The target was a heavy-metal-associated domain-containing protein from Micromonosporaceae, possibly a single domain of it: MHEAVTYHLIVSGLSGVLDAVSVNDTLQGLPGVHHAHTSARTGRCVVDADPTTCDPQQLATALTIAGYPTEVEHP

The starting binder was a nanobody: QVQLVESGGGLVQPGGSLRLSCAASGITSRIYLAGWYRQAPGKQRELVARSPSAGIIEYADSVKGRFTISRDNDKSTVYLQMNSLKPEDTAVYYCNIISLILPTITPEESWGQGTQVTVSS

Folding the sequences together gives this model.
């Protein structure tokens, strides 16, 4: 049984709530992503995911290709 | 494997219009980034229009207001409407698509073979 983990991403290029919804929809269409929440104001994105199926850099790359430049948030 | 079929090129007089189409097959995910590039003889390939699945559509300055990129995600097809064509638009036009290989979430870039557009009196 694989445990879910939480990934943190920083998303650029958000102009409003519709962009945040688009980011969530993009991520939730990828294998291993269970849920995503994105703040349109801060660009912070929290993703609940299966770490054996996807890693945070893959998610950041997918968002960047989709039109939202994204980086993995490091401590 | 992704295959791209381009159509709509040809010979047209200055001021005329053409509509290019690029149909993608073999995509296992949606199209994440679609674009049109062109290359004239003796020049480097240049971006004409780029449409991410979300976000801002980008055009080369030389085509703004004359060309429009659009897409039909359900048919995995990308279009370029070219109006007010000029002789300097003469080039081979290439479709470019980036999709993801699932489940590995791996970017896959694909290019068409190109379609000739010639604008000449």
């Amino acid at each position: 049984m694989h445990e879910a983990v939480t990934y943190h991403l920083i998303v650029s290029g958000l102009s409003g709530v519709l962009d945040a919804v688009s980011v969530n929809d993009t991520l939730q269409g990828l294998p291993g992503v269970h849920h995503a929440h994105t703040s349109a104001r801060t660009g912070r994105c929290v993703v609940d995911a299966d770490p054996t199926t996807c890693d945070p850099q893959q998610l950041a790359t997918a968002l960047t290709i989709a039109g939202y430049p994204t980086e993995v948030e490091h401590p | 494997q992704v295959q791209l079929v381009e159509s709509g090129g040809g010979l047209v007089q200055p001021g005329g219009s053409l509509r290019l189409s690029c149909a993608a097959s073999g995509i296992t995910s949606r199209i994440y980034l679609a674009g049109w590039y062109r290359q004239a003889p003796g020049k480097q390939r240049e971006l004409v229009a780029r449409s991410p699945s979300a976000g801002i559509i980008e055009y080369a300055d030389s085509v703004k207001g004359r060309f429009t990129i659009s897409r039909d995600n359900d048919k995995s097809t990308v279009y370029l409407q070219m109006n007010s064509l000029k002789p300097e638009d003469t080039a081979v036009y290439y479709c470019n698509i980036i999709s993801l290989i699932l489940p590995t979430i791996t970017p896959e870039e694909s290019w068409g073979q190109g379609t000739q557009v010639t604008v000449s009196s």

The site comprised helical target residues (S22, T26, G29, Q58, L59, T61, A62, T64, I65 and A66) and loop residues (L30, P31, V33, T53, C54, G67 and Y68). Both chains are numbered sequentially, without an antibody numbering scheme. All complexes were modeled, so the structures and binding outcomes are predictions rather than measurements.

Initially, the binder's CDR1 hydrogen-bonded to target T26 through R30 and lay against target I65 and A66 through Y32. CDR2 met target A66, G67 and Y68, while CDR3 touched target P31, Q58 and I65. Each mutant was made from, and compared with, the best design so far.

The CDR3 mutant P103V/I105L was predicted to weaken binding. Both original residues had rested on target P31, and I105 also on target Q58. The mutant could not be placed reliably, so although both replacements were hydrophobic, whether they kept those contacts was unknown.

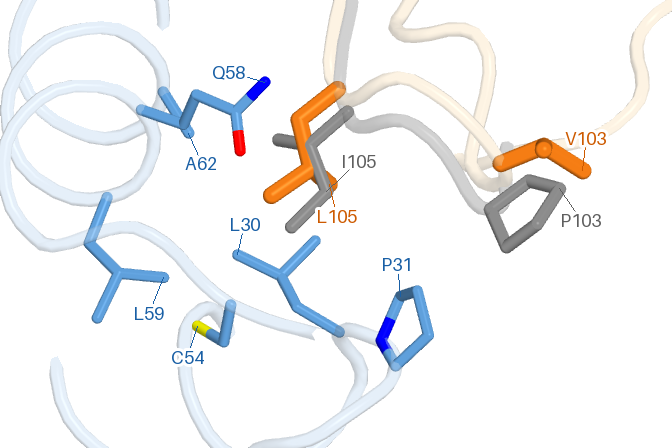
P103V/I105L near target P31 and Q58, with old side chains in gray, new ones in orange and target residues in blue. Each close-up shows one of several predicted models, with close polar atoms joined by dashes; the text follows the consensus of the predictions, so the two can differ.

I98R, also in CDR3, weakened predicted binding. I98 had packed against target I65, and no dependable model emerged with arginine. A long, charged side chain was probably a poor partner for this aliphatic surface.

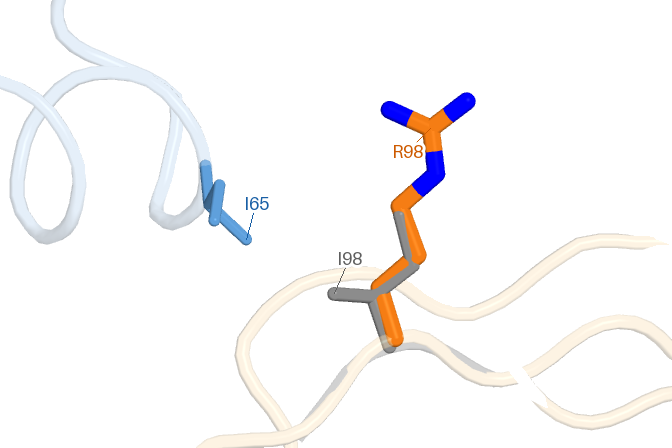
I98R beside target I65, with the mutant laid onto the earlier pose.

For Y32L/I98F, the prediction was weaker binding. The mutations altered two contacts with target I65, one from CDR1 and one from CDR3, and left the binder's position uncertain. Retaining hydrophobicity was apparently insufficient, although neither mutation could be blamed individually.

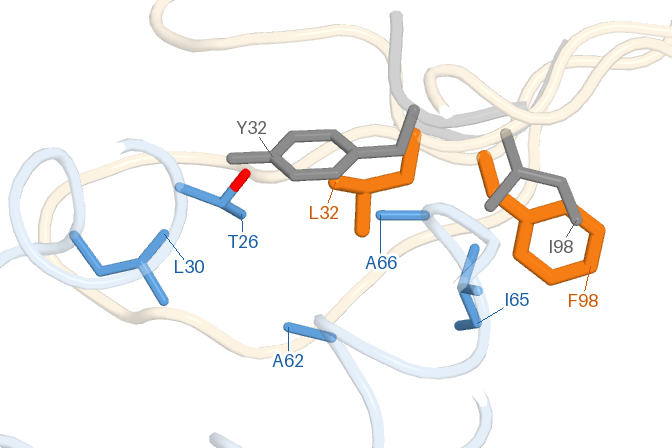
Y32L/I98F near target I65 and A66.

Y32K alone was predicted to weaken binding. Lysine replaced the ring lying on target I65 and A66, and the complex was again poorly defined. In the starting arrangement, that nonpolar patch probably suited a ring better than a flexible, charged chain.

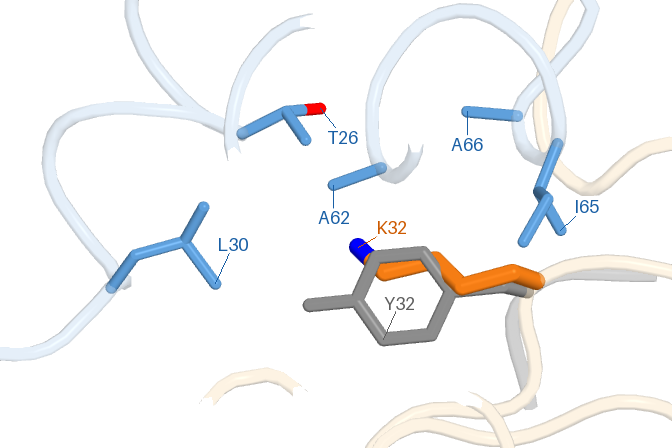
Y32K near target I65 and A66.

P52Q/I105Y was predicted to strengthen binding greatly and became the best design so far. Where I105 had reached only target P31 and Q58, tyrosine also packed against L30, C54 and L59 and hydrogen-bonded to the P31 backbone. In CDR2, Q52 only grazed the target, whereas proline had sat on target G67. Binder I31 gained contact with target I65 and A66, and binder L100 with target A62, while binder Y32 lost its packing and R30 its bond to target T26. The broad, partly polar contact of tyrosine was the likelier source of the gain, though the mutations were not separated.

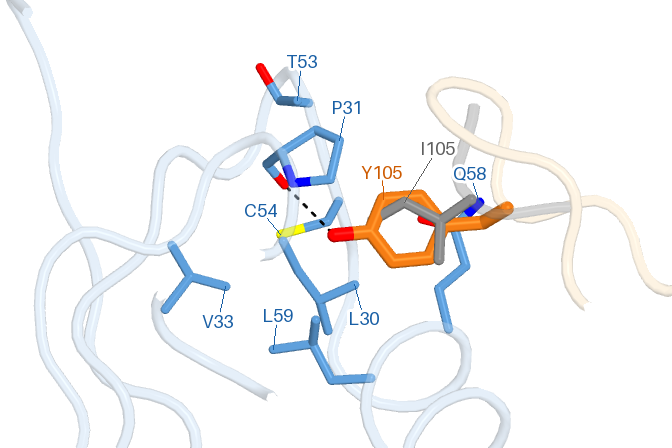
I105Y among target L30, P31, C54, Q58 and L59.

Y32N/Q52T strengthened predicted binding further, and both mutations were carried forward. Binder position 32 now only brushed target I65, with either side chain, which may explain why tyrosine had become dispensable. T52 hydrogen-bonded to the backbone of target A66 and packed on A66 and G67, and binder I56 also gained contact with G67. A short hydroxyl-bearing residue plausibly fitted this exposed backbone better than glutamine, but its contribution was not isolated.

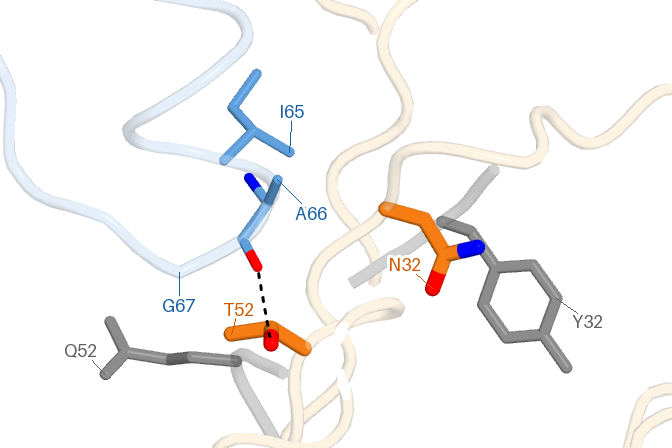
Y32N/Q52T near target I65, A66 and G67, with the previous binder laid onto the new pose.

With L33N/Y105L, predicted binding weakened sharply. In CDR1, N33 packed against target I65, which leucine had scarcely reached. L105, however, retained only target Q58 from the tyrosine's contacts, and binder L102 and P103 came away from target P31. A new backbone hydrogen bond from binder T104 to target Q58 evidently did not compensate.

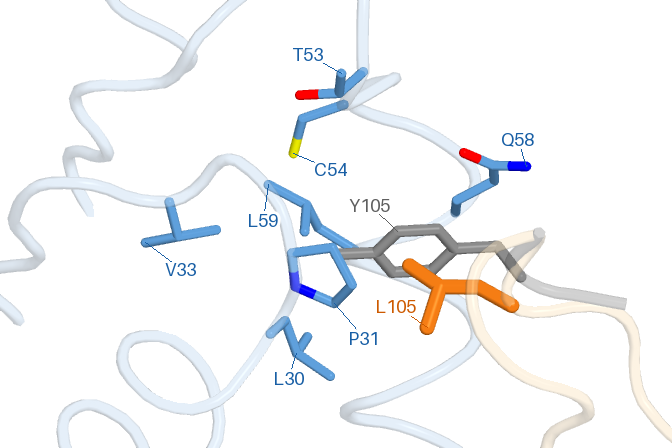
Y105L near target L30, P31 and Q58.

I31W/A54P was predicted to weaken binding substantially. In CDR1, tryptophan kept target A66 and reached T26 but gave up L30 and I65. In CDR2, proline lost alanine's light contact with target A66 and Y68, and the bond from binder T52 to target A66 disappeared. Either the bulky indole or proline's constrained backbone could have disturbed the fit.

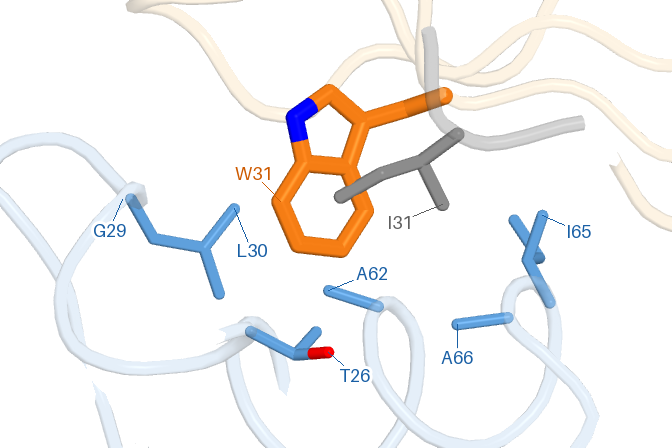
I31W near target T26, L30, I65 and A66.

Much weaker binding was predicted for A54S/Y105P, which yielded no trustworthy complex. A54 had been only a marginal contact, whereas proline could supply neither the reach nor the hydroxyl of Y105. The CDR3 mutation was therefore the more probable cause.

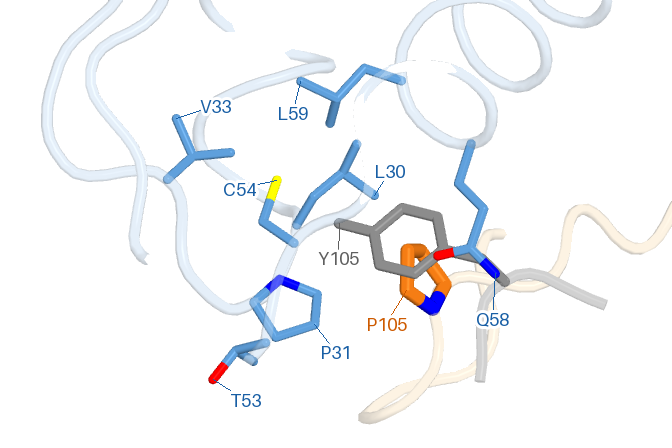
Y105P near target P31, C54 and L59.

L33N on its own was predicted to strengthen binding and was retained. Asparagine turned a glancing contact into a hydrogen bond with the backbone of target I65, and binder A54 settled against target A66. Near the end of a helix, backbone carbonyls are often available to such an amide. This result also implicated Y105L in the earlier loss with L33N/Y105L.

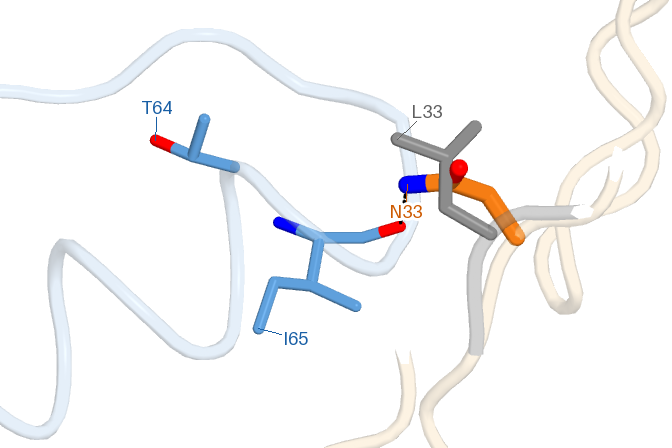
L33N beside target T64 and I65.

I98L/Y105S greatly weakened predicted binding, and the binder had no well-defined placement. Leucine reshaped the contact with target I65, while serine removed the ring spanning target L30, P31, C54, Q58 and L59. A hydroxyl on so short a side chain was unlikely to substitute for tyrosine.

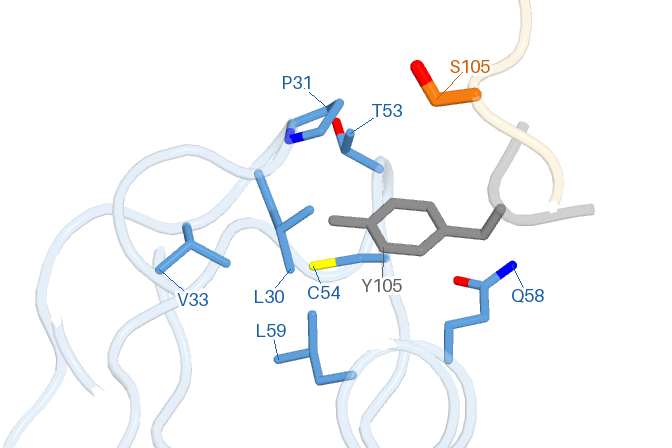
Y105S near target P31 and Q58, with the mutant laid onto the earlier pose.

The prediction for A54L/L100P was far weaker binding, without a reliable model. A54 had packed on target A66 and Y68 and shared a backbone hydrogen bond with A66, while L100 in CDR3 had covered target A62 and I65. Leucine may have crowded the first contact, or proline distorted the loop bearing the second.

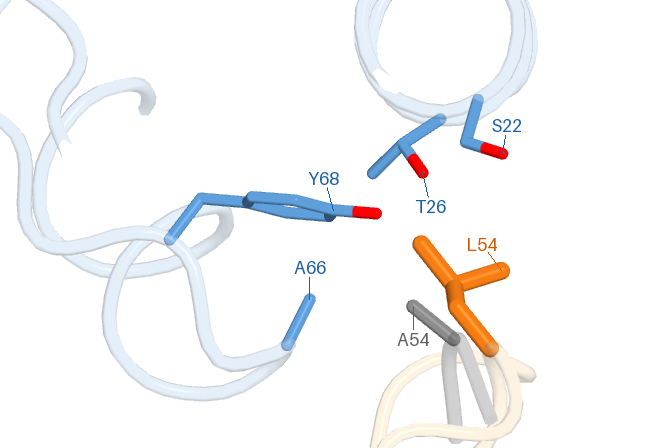
A54L near target A66 and Y68.

I56F/Y105L was predicted to weaken binding markedly, and the binder shifted on the target. F56 in CDR2 left target G67 and Y68 and merely skimmed G13, S15 and D19, while L105 touched only target L30. With both ends of the interface altered, neither apparently held the earlier position.

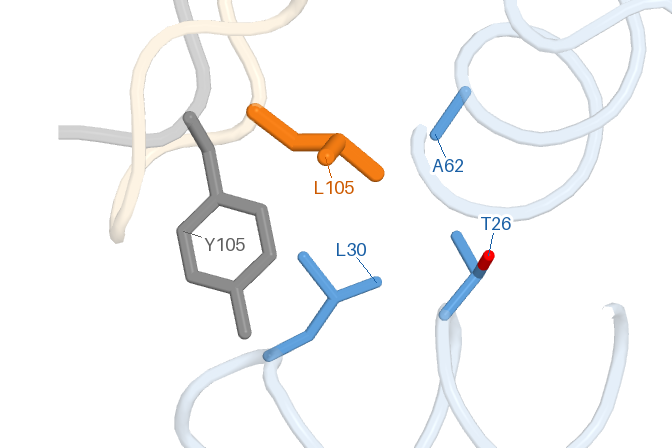
Y105L near target T26, L30 and A62, with the previous binder laid onto the new pose.

N33I weakened predicted binding. Isoleucine packed against target I65 but could not hydrogen-bond to its backbone, and binder A54 no longer packed on target A66. Together with the leucine result, this suggested that a polar bond mattered more here than hydrophobic contact.

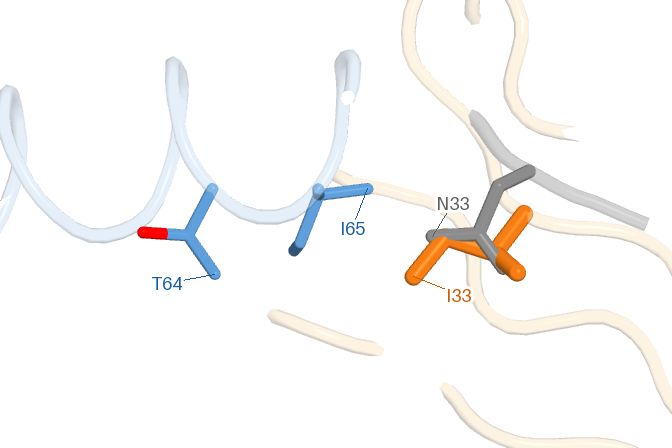
N33I beside target T64 and I65.

A large weakening of binding was predicted for L102E/Y105F. Phenylalanine preserved the tyrosine's packing but lacked its bond to target P31. In CDR3, E102 kept target L30 and lost P31, and binder A54 lost its backbone bond to target A66. The missing hydroxyl and the charge beside a nonpolar patch could each have contributed.

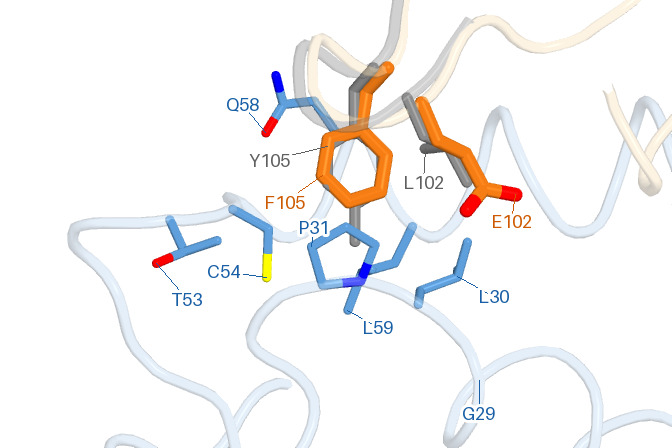
L102E/Y105F near target L30, P31 and Q58.

L100R/Y105L was predicted to weaken binding severely and could not be positioned with confidence. Arginine brought charge to the residue covering target A62 and I65, but leucine at binder position 105 had already accompanied large losses, leaving the effect of L100R unresolved.

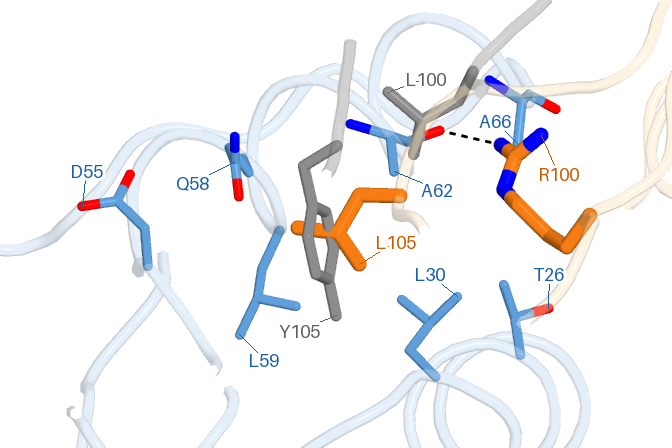
L100R/Y105L near target L30, Q58, L59 and A62.

S53N/Y105W gave weaker predicted binding. Tryptophan packed against the same target residues as tyrosine, without the bond to target P31. In CDR2, N53 lost serine's faint contact with target A66, and neighboring A54 lost both its packing and its bond there. An aromatic ring seemed to preserve local packing, but the loss could have arisen in either loop.

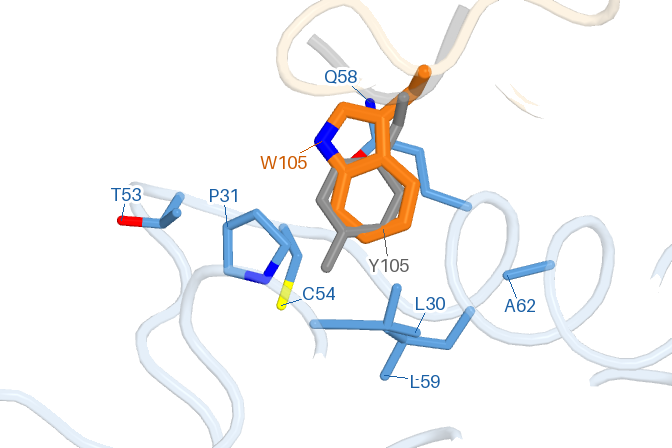
Y105W among target L30, P31, C54, Q58 and L59.

For T52A/L100S, predicted binding was far weaker and the binding mode unresolved. Alanine lacked the hydroxyl that had probably bonded to target A66, and serine offered little nonpolar surface to target A62 and I65. Their separate costs could not be distinguished.

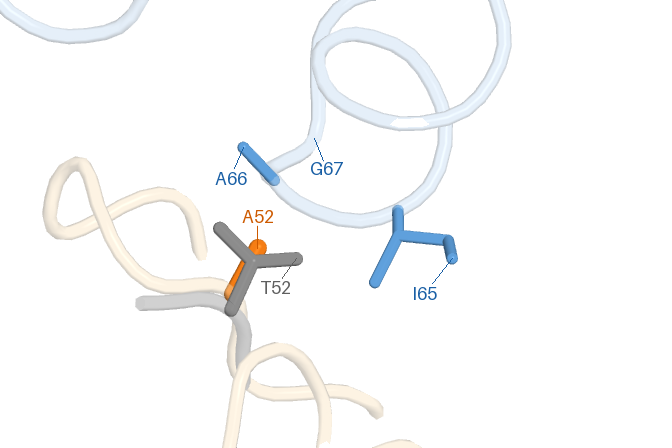
T52A near target A66 and G67, with the mutant laid onto the earlier pose.

I31L/Y105I was predicted to weaken binding considerably. L31 touched target T26 in place of L30, A62, I65 and A66. Restoring isoleucine at position 105 left only target P31 and Q58 as its partners, and binder L102 lost target L30 and P31. Both mutations kept hydrophobic character but covered less of the site, suggesting that shape mattered.

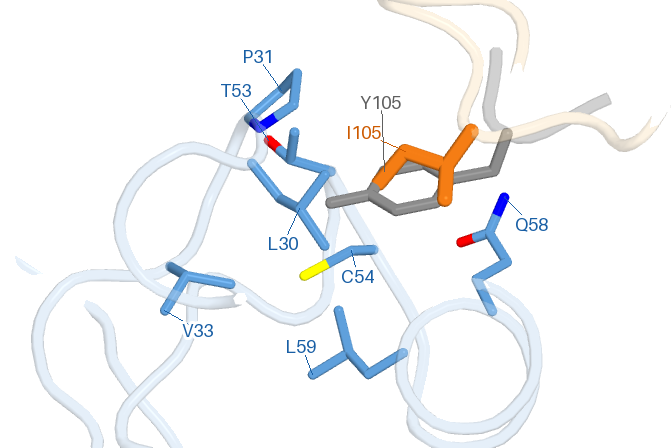
Y105I near target P31 and Q58.

The best design overall carried Y32N/L33N/P52T/I105Y. It had a confidently modeled interface and was predicted to bind far more strongly than the starting nanobody: QVQLVESGGGLVQPGGSLRLSCAASGITSRINNAGWYRQAPGKQRELVARSTSAGIIEYADSVKGRFTISRDNDKSTVYLQMNSLKPEDTAVYYCNIISLILPTYTPEESWGQGTQVTVSS

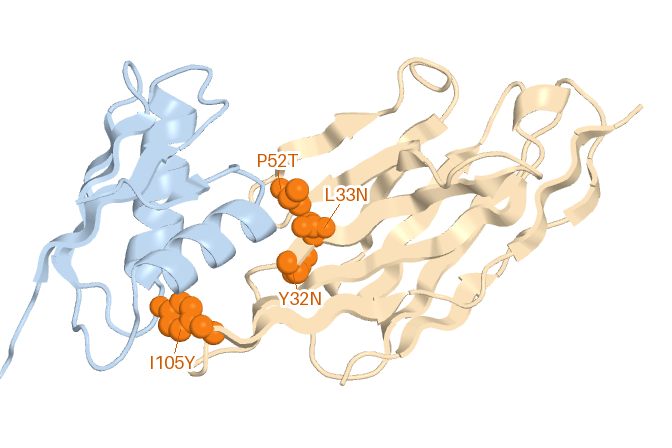
The final complex, with the target in pale blue, the binder in pale orange and side chains differing from the start as orange spheres.

Overall, the predictions favored nonpolar packing flanked by hydrogen bonds to the target backbone. At one end, they favored tyrosine at binder position 105, covering target L30, P31, C54, Q58 and L59 and bonding to P31, with binder L102 and P103 alongside. At the other, they favored short polar residues, N33 and T52, bonding to target I65 and A66, with a small A54 and a hydrophobic I56 against the target's A66 to Y68 stretch. Between them, aliphatic binder residues I31, I98 and L100 covered the patch around target I65.

The predictions disfavored charged residues against these nonpolar surfaces, hydrophobic residues at binder position 33, and mutants that replaced Y105, added bulk at 31, 54 or 56, or introduced proline at 54 or 100. Most of these changes were made in pairs, so the best-isolated preferences were for asparagine at position 33 and, in the starting design, against arginine at 98 and lysine at 32.